Designing a nanobody against a WYL domain-containing protein

The surface this nanobody covers is a set of strands and neighbouring loops, rich in leucine and valine, with a tyrosine and several acidic residues among them. It belongs to the target, a WYL domain-containing protein from Pseudoclavibacter.

Target sequence: MTTTSGTQRCPEWCVALHLDADETLHYSLSREVSVVSRRPDHESPGGRQHAFAVDPLVLVQHQEAHERVSWLALLLHGGPVLDITVDSARRLAASLLESCGPDPGSR

Starting nanobody: DVQLVESGGGLVQPGGSLRLSCAASGRTSGTIEMGWFRQAPGKEREFIGAIFIVLNRTYYALSEKGRFTISRDNSKNTLYLQMNSLRPEDTAVYYCAAIIYDPETKEGTYYWGQGTLVTVSS

Structure prediction before any mutation:
């Protein structure tokens, strides 16, 4: 039985196996970005002190075969916090860099 | 190496339900999908359904729509198969699989559990 050979038109970034002929979701390998997060310390009066955590922010590109654009999902703790078009993700990346200003340099 | 251990199989009457579990341990990094398959005596292994791990999205073989549900407990690294309205033709050994992507070869490698027997009989 020949089930999979050459019938799927995958984007270059797709790693999905397409085990069912009707399943057409494409998705990339995930990338993980470690972020340092701050939270209010609820044990402190008024919440003025902060606790810190290192959290993995997971990025994955995905697209249904019928869609004309691909999406970038940003996930924290296994759940999506943002799912935006790749074009939006590119604009967000540029805005994030601008918001942080230039790297202060080593001197 | 990843290790998969299925459990929850047994004897059940027609119309009954079972929930199978698949506990994954060891080197689970790089796992892109996990799924359930079954093999009845004298038949080829048959795909039931799978979950895309990072997106937590399930999909099923067309023939299995409506009676079986796959879910996953992220905190326990455990995949489940809920089987309802069981019929004698569902009698089979049920296997859990994990698919780990190798970025050098750009291919998925299947890892299989040992299977758990489900018998549906009066």
């Amino acid at each position: 039985m020949t089930t999979t050979s050459g019938t799927q038109r995958c984007p270059e970034w797709c790693v999905a196996l397409h085990l069912d002929a009707d399943e057409t979701l494409h998705y990339s390998l995930s990338r993980e970005v470690s972020v340092v997060s701050r939270r209010p310390d609820h044990e402190s009066p008024g919440g003025r002190q902060h606790a810190f955590a290192v959290d993995p922010l997971v990025l994955v590109q995905h697209q249904e075969a019928h869609e004309r654009v691909s999406w970038l999902a940003l996930l924290l703790h296994g759940g999506p916090v943002l799912d935006i078009t790749v074009d939006s993700a590119r604009r967000l990346a540029a805005s994030l860099l601008e918001s942080c200003g230039p790297d202060p340099g080593s001197r | 190496d990843v290790q998969l251990v299925e459990s929850g199989g047994g004897l059940v009457q027609p119309g009954g339900s079972l929930r199978l579990s698949c506990a994954a341990s060891g080197r689970t990094s790089g796992t892109i999908e996990m799924g359930w398959f079954r093999q009845a005596p004298g038949k080829e292994r048959e795909f039931i359904g799978a979950i895309f791990i990072v997106l937590n999205r399930t999909y099923y073989a067309l023939s299995e729509k409506g009676r079986f549900t796959i879910s996953r407990d992220n905190s326990k690294n455990t995949l489940y198969l809920q089987m309802n309205s069981l019929r004698p033709e569902d009698t089979a050994v049920y296997y859990c699989a994990a698919i780990i992507y190798d970025p050098e070869t750009k291919e998925g490698t299947y890892y299989w559990g040992q299977g758990t027997l489900v018998t549906v009989s009066s």

Every structure and every change in binding here comes from computation, not experiment. Numbering runs sequentially along each chain, and residues belong to the binder unless marked as the target's. Each design is built on, and compared with, the best so far, called the working design.

Problem: Is the Glu33→Lys variant predicted to be the better binder?

Solution: No, it is predicted worse. In CDR1, Glu33 hydrogen-bonds to the target's Leu17 backbone and Tyr27. Lysine cannot accept hydrogen bonds through its side chain, which may be why the variant has no reliable placement.

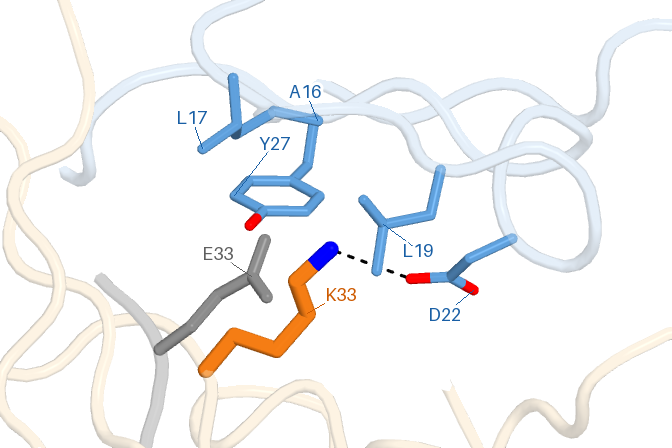
Glu33→Lys, with the old side chain gray, the new one orange, and target residues, including Leu17 and Tyr27, blue. Dashes in these pictures mark polar contacts in a single prediction; the description keeps to bonds found in a majority of the models.

Problem: Categorise Glu33→Gly: is it predicted to be affinity-enhancing, affinity-reducing, or affinity-neutral?

Solution: Strongly affinity-enhancing, by prediction. Glycine only grazes the target, but the binder shifts. Ile32 now meets target Tyr27, framework Phe37 and Phe47 reach target Leu17, and Tyr59 takes over the glutamate's hydrogen-bond partners, although some CDR2 contacts go. Removing the side chain probably makes room for this fit. This becomes the working design.

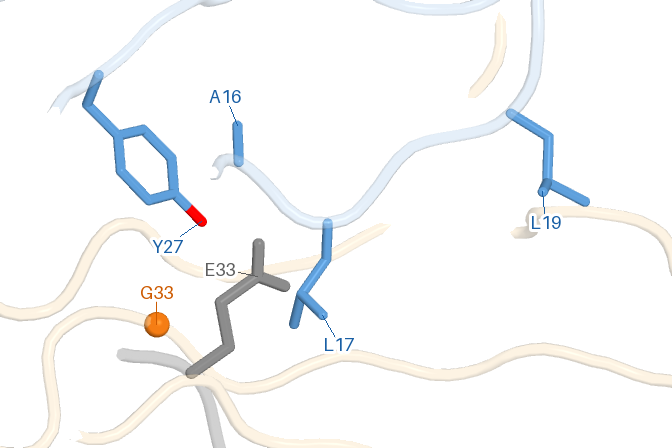
Glu33→Gly beside target Leu17 and Tyr27.

Problem: Is the predicted effect of Tyr59→Glu on affinity positive, negative, or null?

Solution: Strongly negative. In CDR2, Tyr59 lies against target Leu25 and Tyr27 while making its newly acquired hydrogen bonds. Glutamate yields no dependable complex, plausibly because it lacks the ring and its hydroxyl.

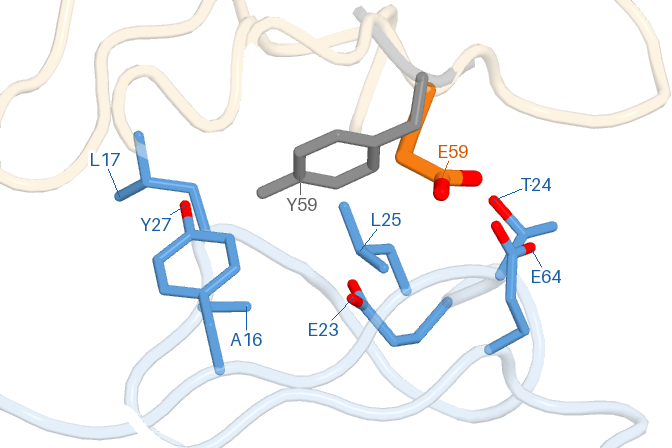
Tyr59→Glu, overlaid on the earlier pose, near target Leu17, Leu25 and Tyr27.

Problem: Is the variant with Ile99→Arg and Ile100→Thr predicted to bind better?

Solution: No, it is predicted worse. In CDR3, Ile99 rests on target Val15 and Leu17. Arginine keeps those contacts and hydrogen-bonds to the backbone of target Val15 and Ala16, while packing elsewhere is reshuffled. Position 100 has no steady contact in either form. A charge among nonpolar residues may be costly, but either substitution could be responsible.

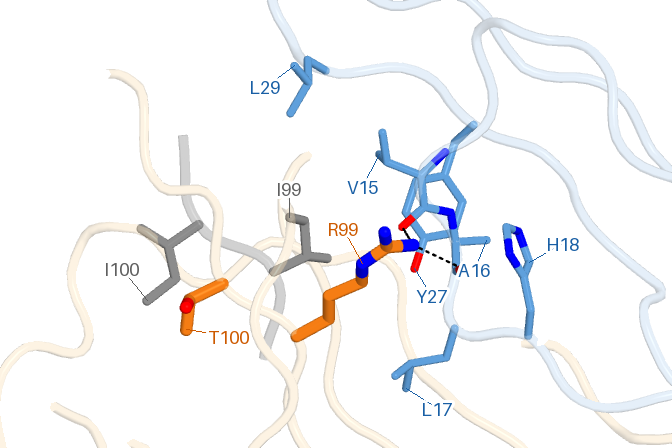
Ile99→Arg and Ile100→Thr near target Val15, Ala16 and Leu17.

Problem: Categorise Met34→Phe with Phe52→Ile: is the pair predicted to enhance affinity, reduce it, or leave it unchanged?

Solution: It is predicted to reduce affinity sharply. Met34 only brushes target Leu17, whereas Phe52 in CDR2 spans target Leu25, Tyr27 and Val60. The variant cannot be placed with confidence, and losing one ring or adding the other could be the cause.

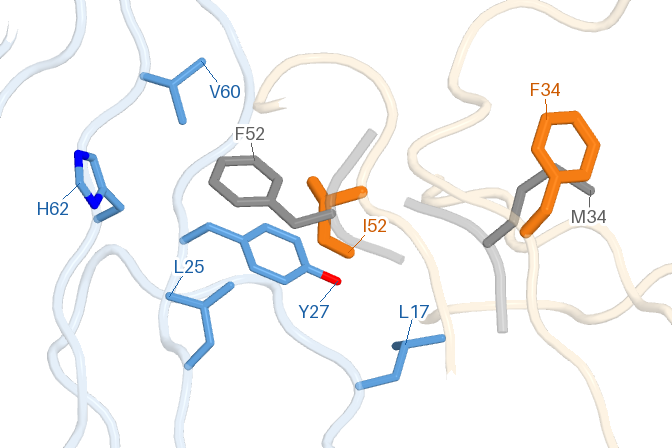
Phe52→Ile and Met34→Phe near target Leu17, Leu25, Tyr27 and Val60.

Problem: Is the computed effect of Ile32→Val on affinity positive, negative, or null?

Solution: Strongly negative. Ile32 in CDR1 touches target Tyr27 and Leu29. Valine is just one carbon smaller, yet no convincing complex forms, suggesting that reach matters here.

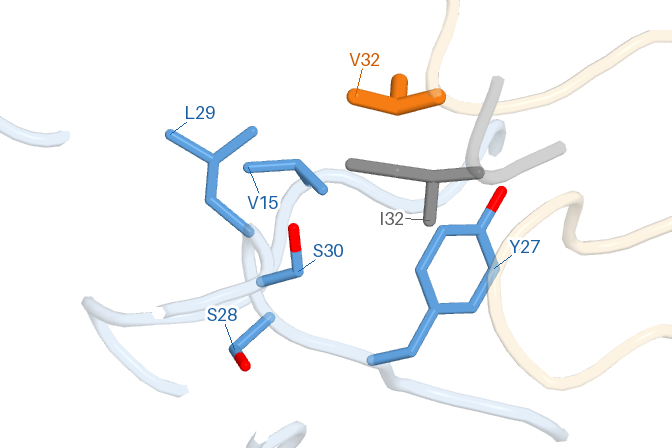
Ile32→Val beside target Tyr27 and Leu29.

Problem: Do Gly33→Glu and Ile99→Leu give the better predicted binder?

Solution: No, a far worse one, with no trustworthy pose. Glutamate refills the space beside target Leu17 and Tyr27, and leucine reshapes the side chain that meets target Val15 and Leu17. The starting nanobody does dock with Glu33, so leucine may add to the damage.

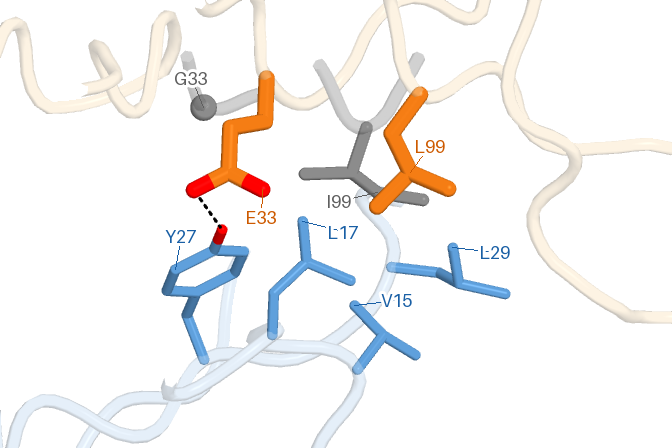
Ile99→Leu and Gly33→Glu near target Val15, Leu17 and Tyr27.

Problem: Categorise the prediction for Gly33→Trp with Arg57→His: affinity-enhancing, affinity-reducing, or affinity-neutral?

Solution: Strongly affinity-reducing, as modelled, with the placement uncertain. Arg57 in CDR2 leans on target Leu25 and forms a salt bridge with target Glu64, which a shorter, mostly neutral histidine is unlikely to keep. Tryptophan probably crowds the space glycine leaves. Their effects cannot be separated.

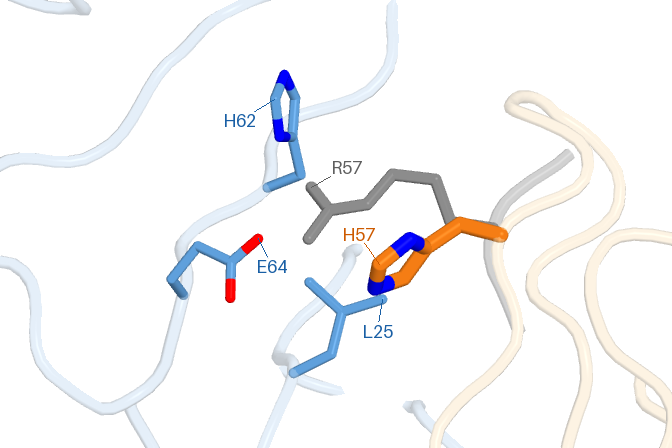
Arg57→His, overlaid on the earlier pose, near target Leu25, His62 and Glu64.

Problem: Is the predicted effect of Ile53→Val with Pro103→Lys on affinity positive, negative, or null?

Solution: Positive. Neither original residue holds a steady contact, nor does Val53, but Lys103 in CDR3 forms a salt bridge with target Glu32. That charge pair is a plausible explanation, though neither substitution is tested alone. Both join Gly33 in the working design.

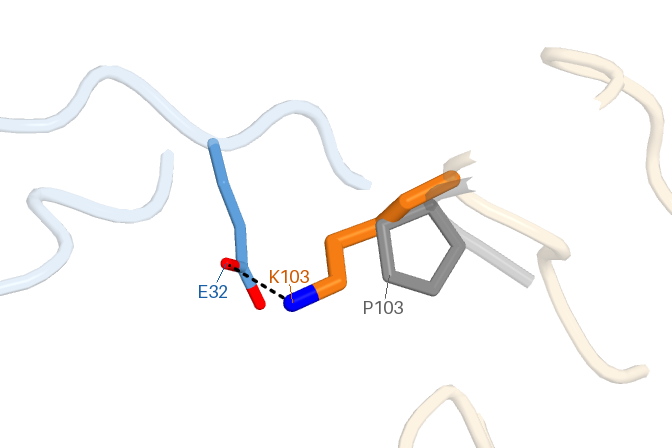
Pro103→Lys beside target Glu32.

Problem: Is the Phe52→Tyr variant predicted to be the better binder?

Solution: No, it is predicted far worse. Phe52 sits among target Leu25, Tyr27, Val60 and His62. Of these, tyrosine keeps only target Tyr27, turning instead to target Ala16 and a hydrogen bond with the target's Leu17 backbone. The new bond apparently fails to repay the lost packing.

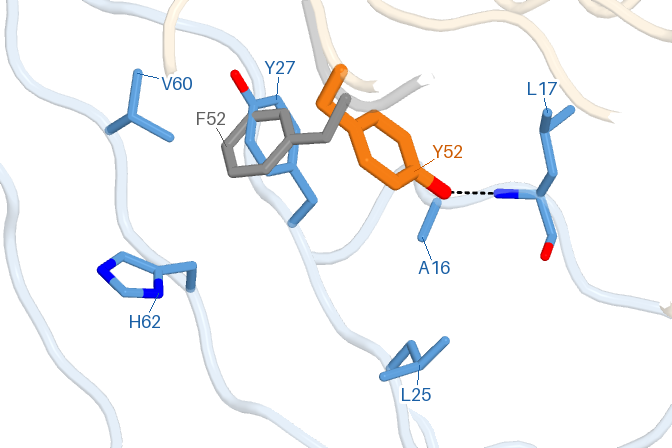
Phe52→Tyr among target Ala16, Leu17, Leu25, Tyr27, Val60 and His62.

Problem: Categorise Tyr59→Leu: is it expected to enhance affinity, reduce it, or be neutral?

Solution: It is expected to reduce affinity greatly. Leucine is hydrophobic but cannot supply tyrosine's hydrogen bonds to the target's Leu17 backbone and Tyr27, and no clear binding arrangement emerges. Since glutamate also loses here, the site seems to favor a ring and hydroxyl together.

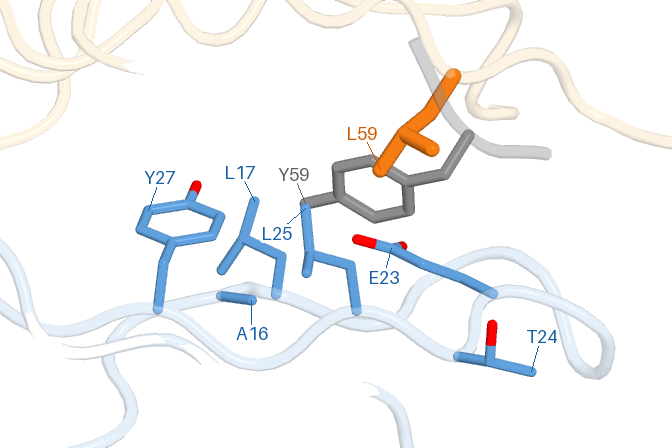
Tyr59→Leu near target Leu17, Leu25 and Tyr27.

Problem: Is the modelled effect of Ala50→Met with Glu107→Val on affinity positive, negative, or null?

Solution: Strongly negative. Ala50 in CDR2 fits against target Leu17, while Glu107 in CDR3 has no lasting contact. Methionine may be too bulky, but with paired substitutions and no reliable structure, that remains a guess.

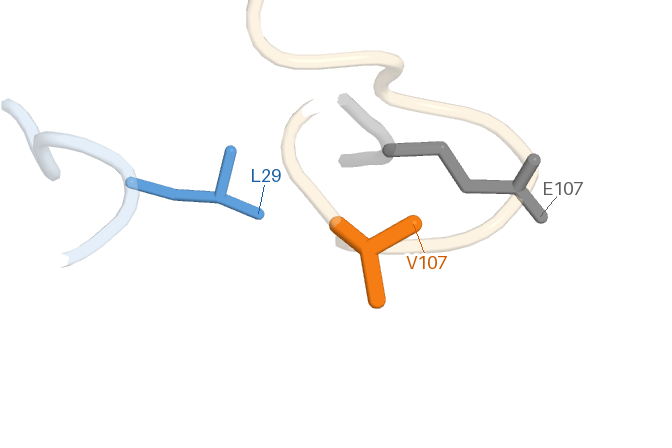
Glu107→Val, overlaid on the earlier pose, near target Leu29.

Problem: Is the variant with Ile32→Val and Gly108→Ala predicted to bind better?

Solution: No, it is predicted worse. Val32 keeps target Tyr27 but loses target Leu29, which Ala108 in CDR3 now meets more fully than glycine does. Phe47 and Phe52 also lose contacts. The drop is milder than with Ile32→Val alone, so alanine may partly compensate, although the working design has changed too.

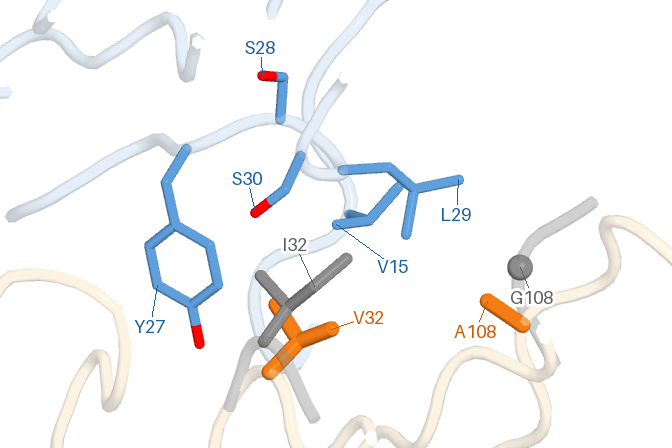
Ile32→Val and Gly108→Ala near target Tyr27 and Leu29.

Problem: Categorise the prediction for Ile32→Leu with Phe52→Ser: affinity-enhancing, affinity-reducing, or affinity-neutral?

Solution: Strongly affinity-reducing, as computed. Leu32 merely skims target Tyr27, Leu29 and Ser30, and Ser52 retains only target Tyr27. The binder shifts, pulling Val54 and Leu55 off target Leu75. Both substitutions thin the hydrophobic packing, and either could drive the loss.

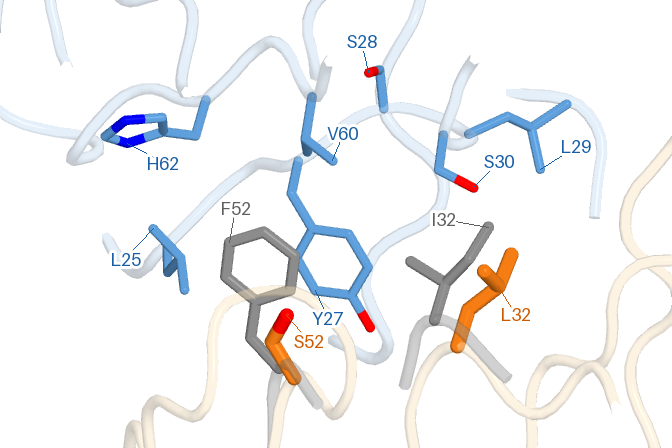
Ile32→Leu and Phe52→Ser near target Leu25, Tyr27, Leu29 and Val60.

Problem: Is the predicted effect of Tyr110→Trp on affinity positive, negative, or null?

Solution: Strongly negative. Tyr110 in CDR3 covers target Val15 and Leu17 and hydrogen-bonds to that valine's backbone. Tryptophan is larger and has no hydroxyl, which may explain why the variant finds no secure position.

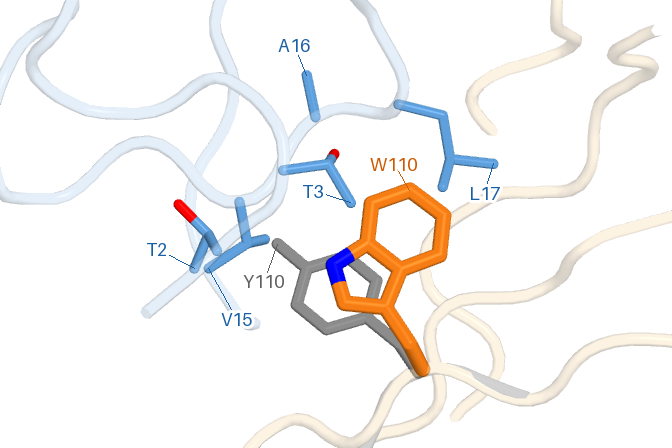
Tyr110→Trp, overlaid on the earlier pose, near target Val15, Ala16 and Leu17.

Problem: Do Ile99→Arg and Tyr110→Asp give the better predicted binder?

Solution: No, a worse one. Arg99 again bonds to the backbone of target Val15 and Ala16, but gives up isoleucine's packing against target Val15 and Leu29. Asp110 makes no steady contact. The added polar bonds seem not to offset the lost nonpolar surface, though each substitution's share is unknown.

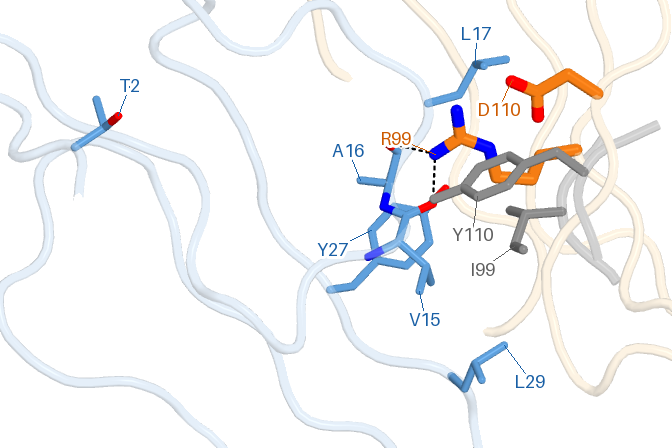
Ile99→Arg and Tyr110→Asp near target Val15, Ala16, Leu17 and Leu29.

The best design overall carries Glu33→Gly, Ile53→Val and Pro103→Lys. It is predicted to bind far better than the starting nanobody, with moderate confidence in its modelled interface.

Final sequence: DVQLVESGGGLVQPGGSLRLSCAASGRTSGTIGMGWFRQAPGKEREFIGAIFVVLNRTYYALSEKGRFTISRDNSKNTLYLQMNSLRPEDTAVYYCAAIIYDKETKEGTYYWGQGTLVTVSS

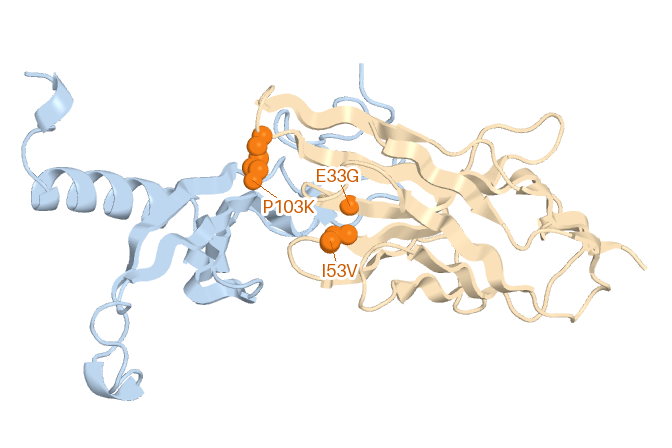
The final complex, with the target pale blue, the binder pale orange, and side chains that differ from the start as orange spheres.

The predictions favor a close hydrophobic fit around target Leu17 and Tyr27. Glycine at binder position 33 appears to make room, letting Phe37, Phe47 and Ala50 gather around that leucine. Position 32 does best with isoleucine, position 52 with phenylalanine, and positions 59 and 110 with tyrosines that both pack and bond to the target's backbone. Val54, Leu55 and Ile99 extend the nonpolar surface, while positive side chains at 57 and 103 pair with target Glu64 and Glu32.

The predictions disfavor long or bulky side chains at 33, a shorter one at 32, a hydroxyl at 52, and the replacements tried for either tyrosine. They also suggest caution about gaining a hydrogen bond at the expense of existing packing.